The binder covered a patch on a bacterial ATP-binding cassette domain-containing protein where a largely hydrophobic stretch of helix lies beside histidine-bearing and polar segments. Structures and binding outcomes here were all computed, not measured.

Target sequence: MGPINLSFTPGEVVFLVGGNGSGKTTLAKVVVGLYPPEGGEVLLNGERVEADGWDAYRQLFSVVFSDFHLFERLLEAPRDDLDEEGNRLLAKLHLQHKVRVENGAFTTQALSQGQRKRLALVVAYLEDRPFLVFDEWAADQDPLFKEVFYCEVLPELKSMGKAVLVITHDDRYFHLADRLVRLESGKLLAAESETAEEPLAEPSSAT

Starting minibinder, 78 residues: NDEDLNSPEAQILIALLFELIDLNDEFDELPEKKKKSTRKKMKIIAKYLLENSRKYPKKFEEYPSMRATEEFLEMILR

Here is the predicted structure of the unmutated complex.
Amino acid sequence: MGPINLSFTPGEVVFLVGGNGSGKTTLAKVVVGLYPPEGGEVLLNGERVEADGWDAYRQLFSVVFSDFHLFERLLEAPRDDLDEEGNRLLAKLHLQHKVRVENGAFTTQALSQGQRKRLALVVAYLEDRPFLVFDEWAADQDPLFKEVFYCEVLPELKSMGKAVLVITHDDRYFHLADRLVRLESGKLLAAESETAEEPLAEPSSAT
Amino acid sequence: NDEDLNSPEAQILIALLFELIDLNDEFDELPEKKKKSTRKKMKIIAKYLLENSRKYPKKFEEYPSMRATEEFLEMILR
Repeated sequence: MGPINLSFTPGEVVFLVGGNGSGKTTLAKVVVGLYPPEGGEVLLNGERVEADGWDAYRQLFSVVFSDFHLFERLLEAPRDDLDEEGNRLLAKLHLQHKVRVENGAFTTQALSQGQRKRLALVVAYLEDRPFLVFDEWAADQDPLFKEVFYCEVLPELKSMGKAVLVITHDDRYFHLADRLVRLESGKLLAAESETAEEPLAEPSSAT
Repeated sequence: NDEDLNSPEAQILIALLFELIDLNDEFDELPEKKKKSTRKKMKIIAKYLLENSRKYPKKFEEYPSMRATEEFLEMILR
């Protein structure tokens, strides 16, 4: 993986594109703090993330990787607005007849594999973290649910001020991104972003 | 027409679409011996939906779009 300069801001939907083996998933894991950078640094609101800050940094992200679907995750705290919003999204994903959100928790985990993948989107949405990362979540989704993701979920997350990173190859939806970033052989190409001192979408800072 | 949202035929078509989605969700987890017959059933349902869903455009707009619905059905028929 060559040197990468990339930054993200609140209310911005960024698509990361590139061929298989270009390093997209590895880059995403570095961004969310699962892998250490080999060189360089990660900045949060202009401040370097130090060795003792990585746990707090990772908690800023809701992440759905294509190879990990954690249906045993429960919502951590009951809130009244979680039930209504969760059940609304379940209905858009055709899950309302199988599962509900009651008192901030899902009523069942007994779902088919395809249904579990759709539930992972609901979980990431309801975690309400400032930065969301989707690693090819839509790649093998039925066309109905691809359209829900790209045309309804992403705009809603943007309107909520979230920073969103989407790894995708669904080129019919590329026009929905605020920025398109291309990665090839570990290098950013054509659709570049310059690294700023604020790599994350947080408006607040403390002195 | 103006009654396509509540037409008994439109309601039957939506119920068939939901059944098709459920069959597709469960397909890969079926025993191999059941996959051939289930795929045949799915194709029968998908063909019927593709031939009839355009009669009720307002009803099928509730699922992102008629085009996404047709793409799903064509994927099943492939």

Each candidate was made from the best design so far, called the reference, and compared with it.

## Candidate 1: P64->F

The binder's P64 sat in a loop against target E147 and V148. Phenylalanine was predicted to boost binding, and this became the reference. The ring reached target L144, F145 and V148, probably covering that hydrophobic patch better than proline could.

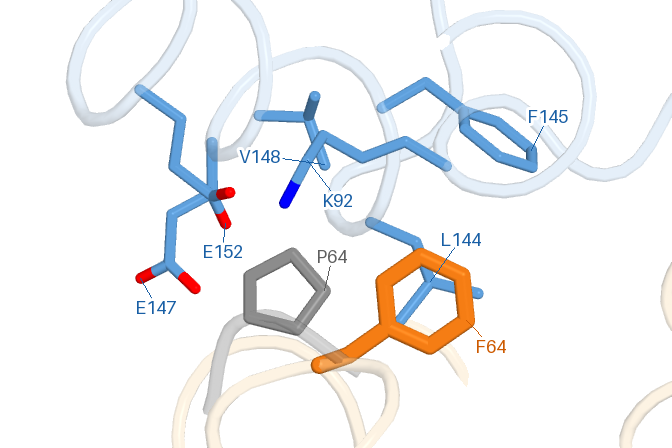
P64->F near target L144, F145 and V148, with the old side chain gray, the new one orange and target residues blue. In every panel, a dashed line is a polar contact in that particular model; only those that persist from model to model count as bonds in the text.

## Candidate 2: A68->L/F72->W

On binder helix 5, A68 rested against target L144 and E147, and F72 against D142, P143 and L144. The pair ranked far lower and was dropped. The binder could not be placed reliably, so crowding by the larger side chains was only a guess.

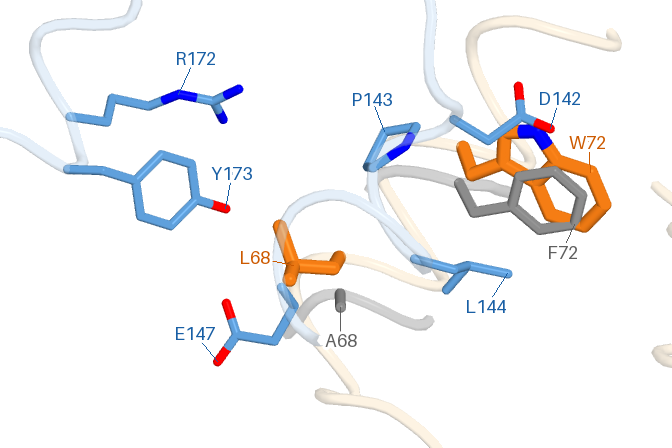
A68->L/F72->W near target D142, P143, L144 and E147.

## Candidate 3: Q11->D/S37->K

Neither Q11 on binder helix 2 nor S37 on helix 3 touched the target consistently. Together the mutations were predicted to be advantageous, and both entered the reference. The new residues made no lasting contact either, leaving the gain unexplained.

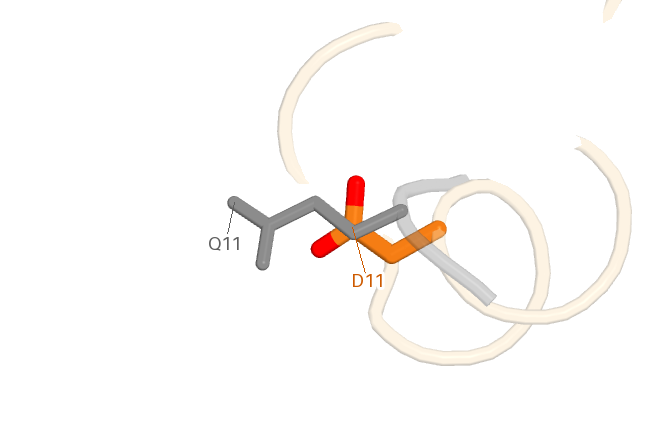
Q11->D, with no target residue near enough to show.

## Candidate 4: D11->K/E29->D

On binder helix 2, D11 had no regular partner, while E29 lay against target S112 and hydrogen-bonded to the Q113 backbone. This candidate was predicted to bind more weakly and was set aside. K11 found no partner, and the shorter D29 only grazed S112 and Q113. Either the charge reversal or the lost hydrogen bond could have been responsible.

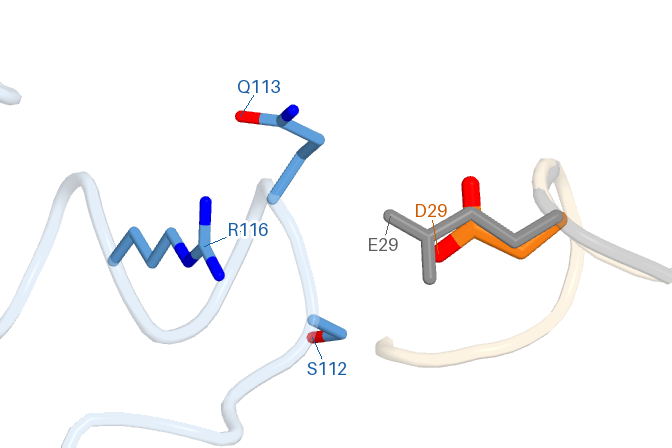
E29->D beside target S112, Q113 and R116.

## Candidate 5: E29->I/A68->R

Binder E29 met target S112 and Q113, and A68 fitted against target L144 and E147. Replacing both was predicted to be very damaging, so the reference stood. I29 lost steady contact, while R68 touched target P143 and E147 and came close to R172. Bulk and repulsion between the arginines were plausible causes, though neither mutation was tested alone.

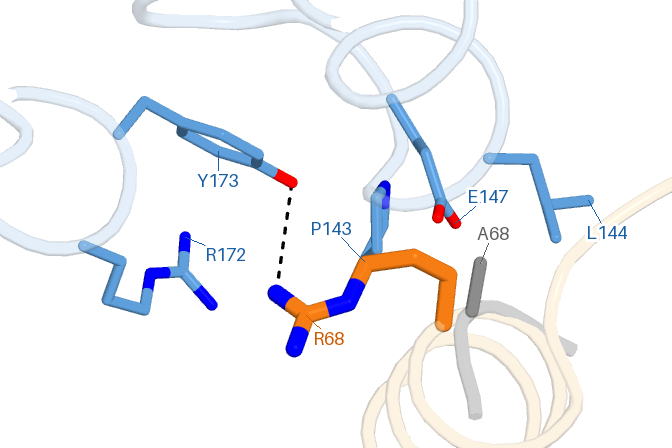
A68->R near target P143, E147 and R172.

## Candidate 6: D25->E

D25, on binder helix 2, formed a salt bridge with target R118, touched Q115, had a backbone hydrogen bond with S112 and sat near the like-charged D142. Glutamate ranked far lower and was not kept. It retained the salt bridge and hydrogen-bonded to Q115, but the S112 bond disappeared. Binder N24 also lost its bond to D142, and E29 its packing against S112, suggesting that one extra methylene had disturbed the surrounding polar network.

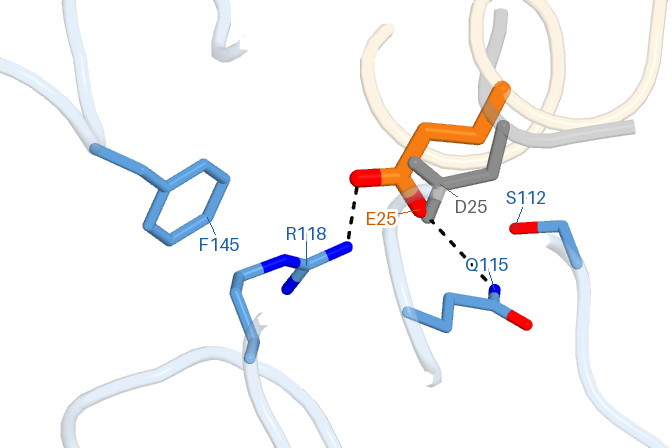
D25->E among target S112, Q115 and R118.

## Candidate 7: D22->Y/F64->D

D22 on binder helix 2 hydrogen-bonded to target H94 and H97, while F64 covered the hydrophobic patch. The pair was predicted to diminish binding sharply and was discarded. Y22 lay against target K98 instead, and D64 bonded to H94 and touched L144 but left F145 and V148. Binder M75 gained contact with target D142, while binder I21 lost F145 and S65 lost its bond to E147. Removing D22's hydrogen bonds and placing a charge on a greasy surface probably both hurt.

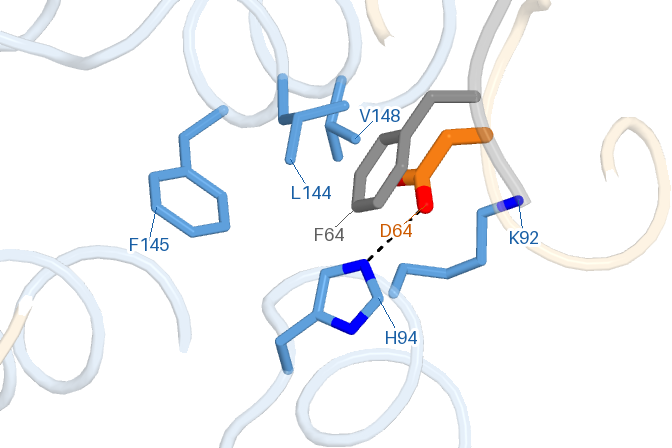
F64->D near target H94, L144, F145 and V148.

## Candidate 8: E29->D

Binder E29, the partner of target S112 and Q113, was now shortened alone. The mutation was predicted to be tolerated, ranking about level, and the reference stayed. D29 merely brushed S112, so the Q113 hydrogen bond seemed dispensable. That pointed to D11->K as the likely liability in candidate 4, for reasons the contacts did not reveal.

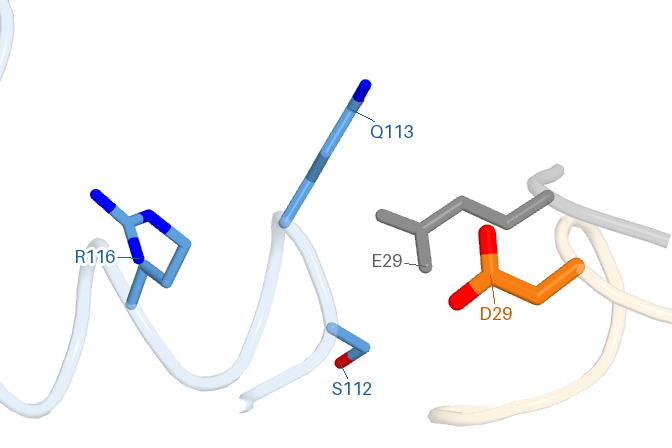
E29->D with target S112, Q113 and R116.

## Candidate 9: E26->S/E71->F

E26 on binder helix 2 only grazed target K98, whereas E71 on helix 5 touched target P143 and formed a salt bridge with R172. The candidate ranked lower and was dropped. S26 had no stable contact, and F71 kept only P143. The missing salt bridge was the likelier cause, although E26->S may have contributed.

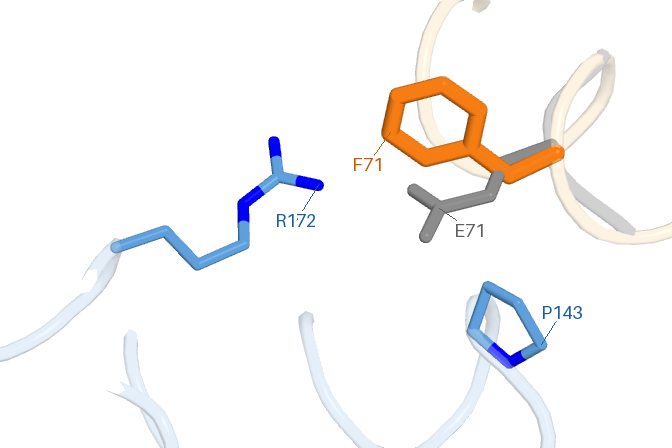
E71->F beside target P143 and R172.

## Candidate 10: E29->H/E71->W

Two binder glutamates changed: E29, next to target S112 and Q113, and E71, next to P143 and R172. Binding was predicted to be weaker, and neither mutation was retained. H29 still touched S112, W71 spread over target P143, K146 and R172, and binder D25 gained a hydrogen bond to Q115. As in candidate 9, an aromatic ring apparently could not replace the charge pair, though a second mutation again clouded the comparison.

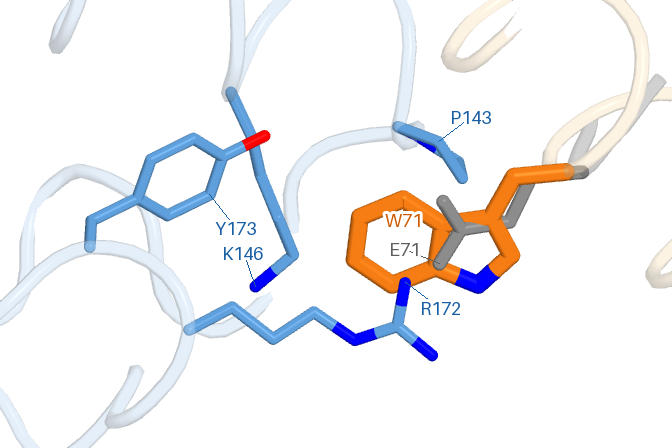
E71->W near target P143, K146 and R172.

## Candidate 11: S65->H/T69->W

The binder's loop residue S65 hydrogen-bonded to target E147, and T69 on helix 5 skimmed L144. This combination was predicted to be strongly damaging, leaving the reference unchanged. H65 bonded to target E152 instead, and W69 still hardly reached L144. Binder F64 lost target F145 and V148, so the loop may have shifted off the hydrophobic patch.

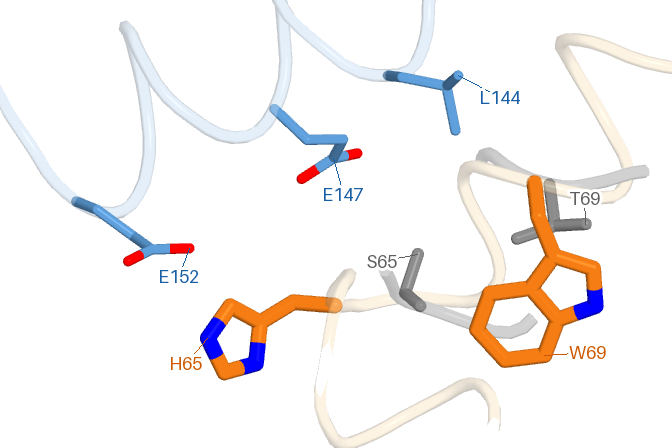
S65->H/T69->W with target L144, E147 and E152.

## Candidate 12: D25->S

Binder D25 paired with target R118 and contacted S112 and Q115. With serine, the design was predicted to bind much more weakly and was rejected. S25 kept the S112 backbone bond but offered R118 only a hydrogen bond, and binder D22 lost its bond to target H94. Taken with candidate 6, this suggested that both aspartate's charge and its length mattered.

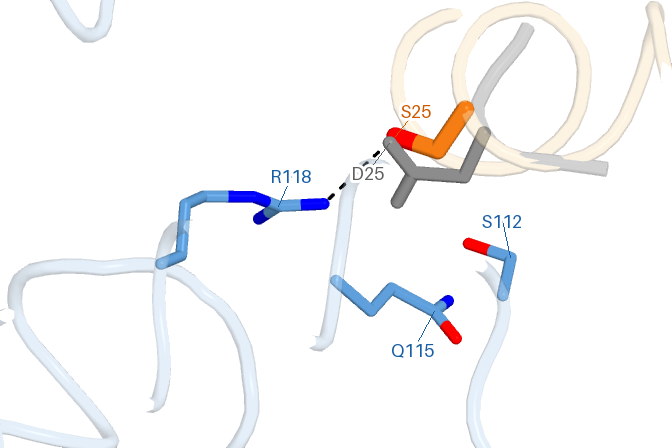
D25->S among target S112, Q115 and R118.

## Candidate 13: I44->K/F64->Y

I44 on binder helix 3 had no persistent contact, while F64 lay across target L144, F145 and V148. The candidate was predicted to bind more tightly and became the reference. Y64 preserved that packing and added a hydrogen bond to the backbone of target K92. Binder Y63 also gained a backbone bond with K92, and D25 a bond to target Q115. Because K44 stayed out of contact, the tyrosine hydroxyl was a plausible explanation, but its effect was not isolated.

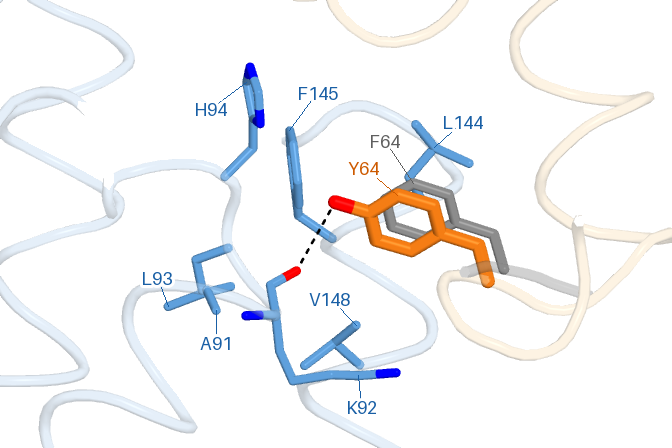
F64->Y near target K92, L144, F145 and V148.

## Candidate 14: D22->Y

Binder D22 hydrogen-bonded to target H94 and H97. Tyrosine alone ranked far lower and was not carried forward. Y22 scarcely met H94, and binder I21 again lost target F145. The histidine pair appeared to prefer a compact carboxylate to a bulky ring.

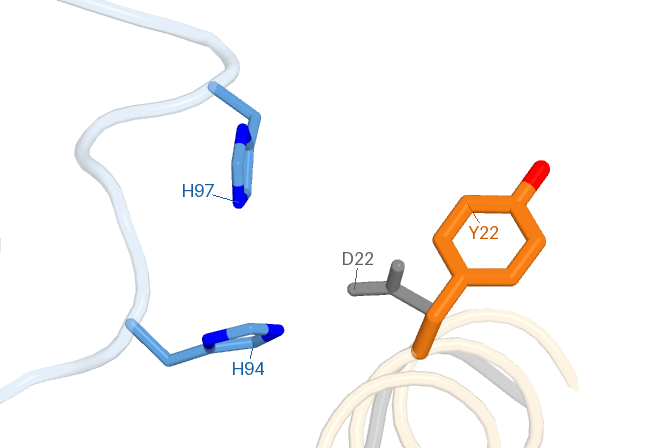
D22->Y beside target H94 and H97.

## Candidate 15: A68->L

The methyl group of binder A68 nestled against target L144 and E147. Leucine was predicted to diminish binding greatly, so alanine stayed. L68 touched target P143 and E147 but lost L144, as arginine had. The site probably had little spare room, which could also account for candidate 2.

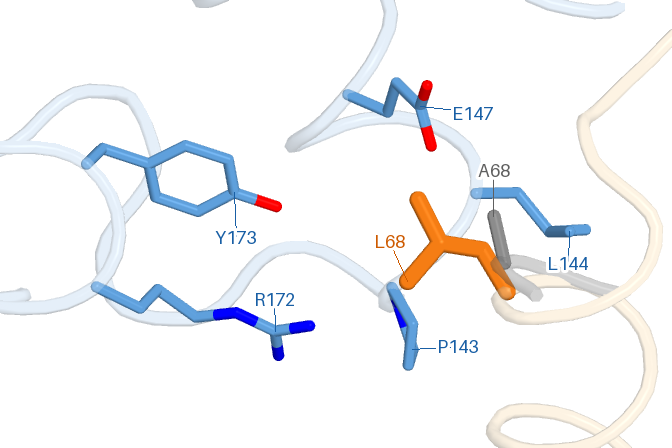
A68->L near target P143, L144 and E147.

## Candidate 16: N24->I

N24 on binder helix 2 hydrogen-bonded to target D142. Isoleucine was predicted to be roughly neutral and was not adopted. I24 made only glancing contact, but binder D25 was no longer close to the like-charged D142. The hydrogen bond may have been worth little, or reduced repulsion may have offset its loss.

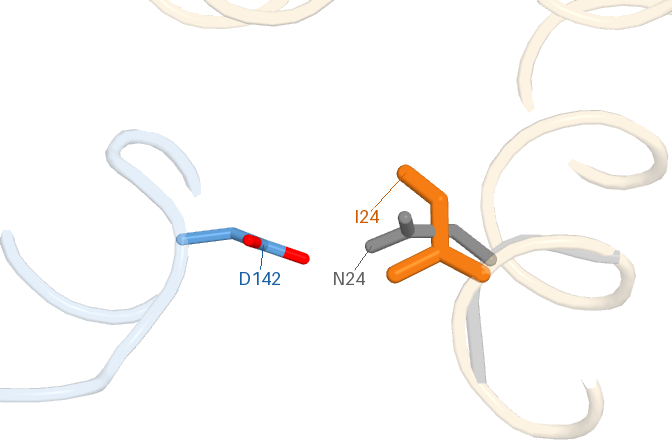
N24->I beside target D142.

## The final design

Candidate 13 was the best overall. It carried Q11->D/S37->K/I44->K/P64->Y and ranked far higher than the start, with a confidently predicted interface.

Final sequence: NDEDLNSPEADILIALLFELIDLNDEFDELPEKKKKKTRKKMKKIAKYLLENSRKYPKKFEEYYSMRATEEFLEMILR

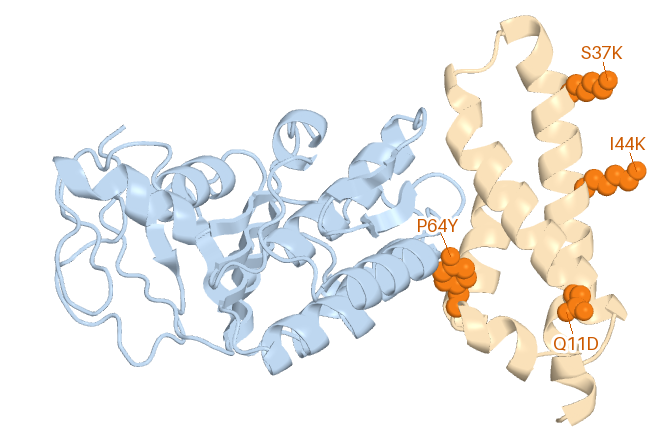
The final complex, with the target pale blue, the binder pale orange and side chains that differ from the start as orange spheres.

## What the target wanted

The predictions favored an aromatic residue at binder position 64 over target L144, F145 and V148, with tyrosine also reaching the K92 backbone. Binder F18, I21 and F72 supplied further hydrophobic contact, though none was varied alone. On the polar side, they favored aspartate at binder position 22 for target H94 and H97, and at 25 for R118. Position 68 did best as a small alanine. Binder E71, paired with target R172, and S65, bonded to E147, also looked worth keeping, on evidence from double mutations only.

The models tolerated N24->I and E29->D in the binder. They argued against bulk at 22 or 68 and against lengthening or neutralizing D25, and less certainly against a negative charge at 64, an aromatic ring at 71 or lysine at 11.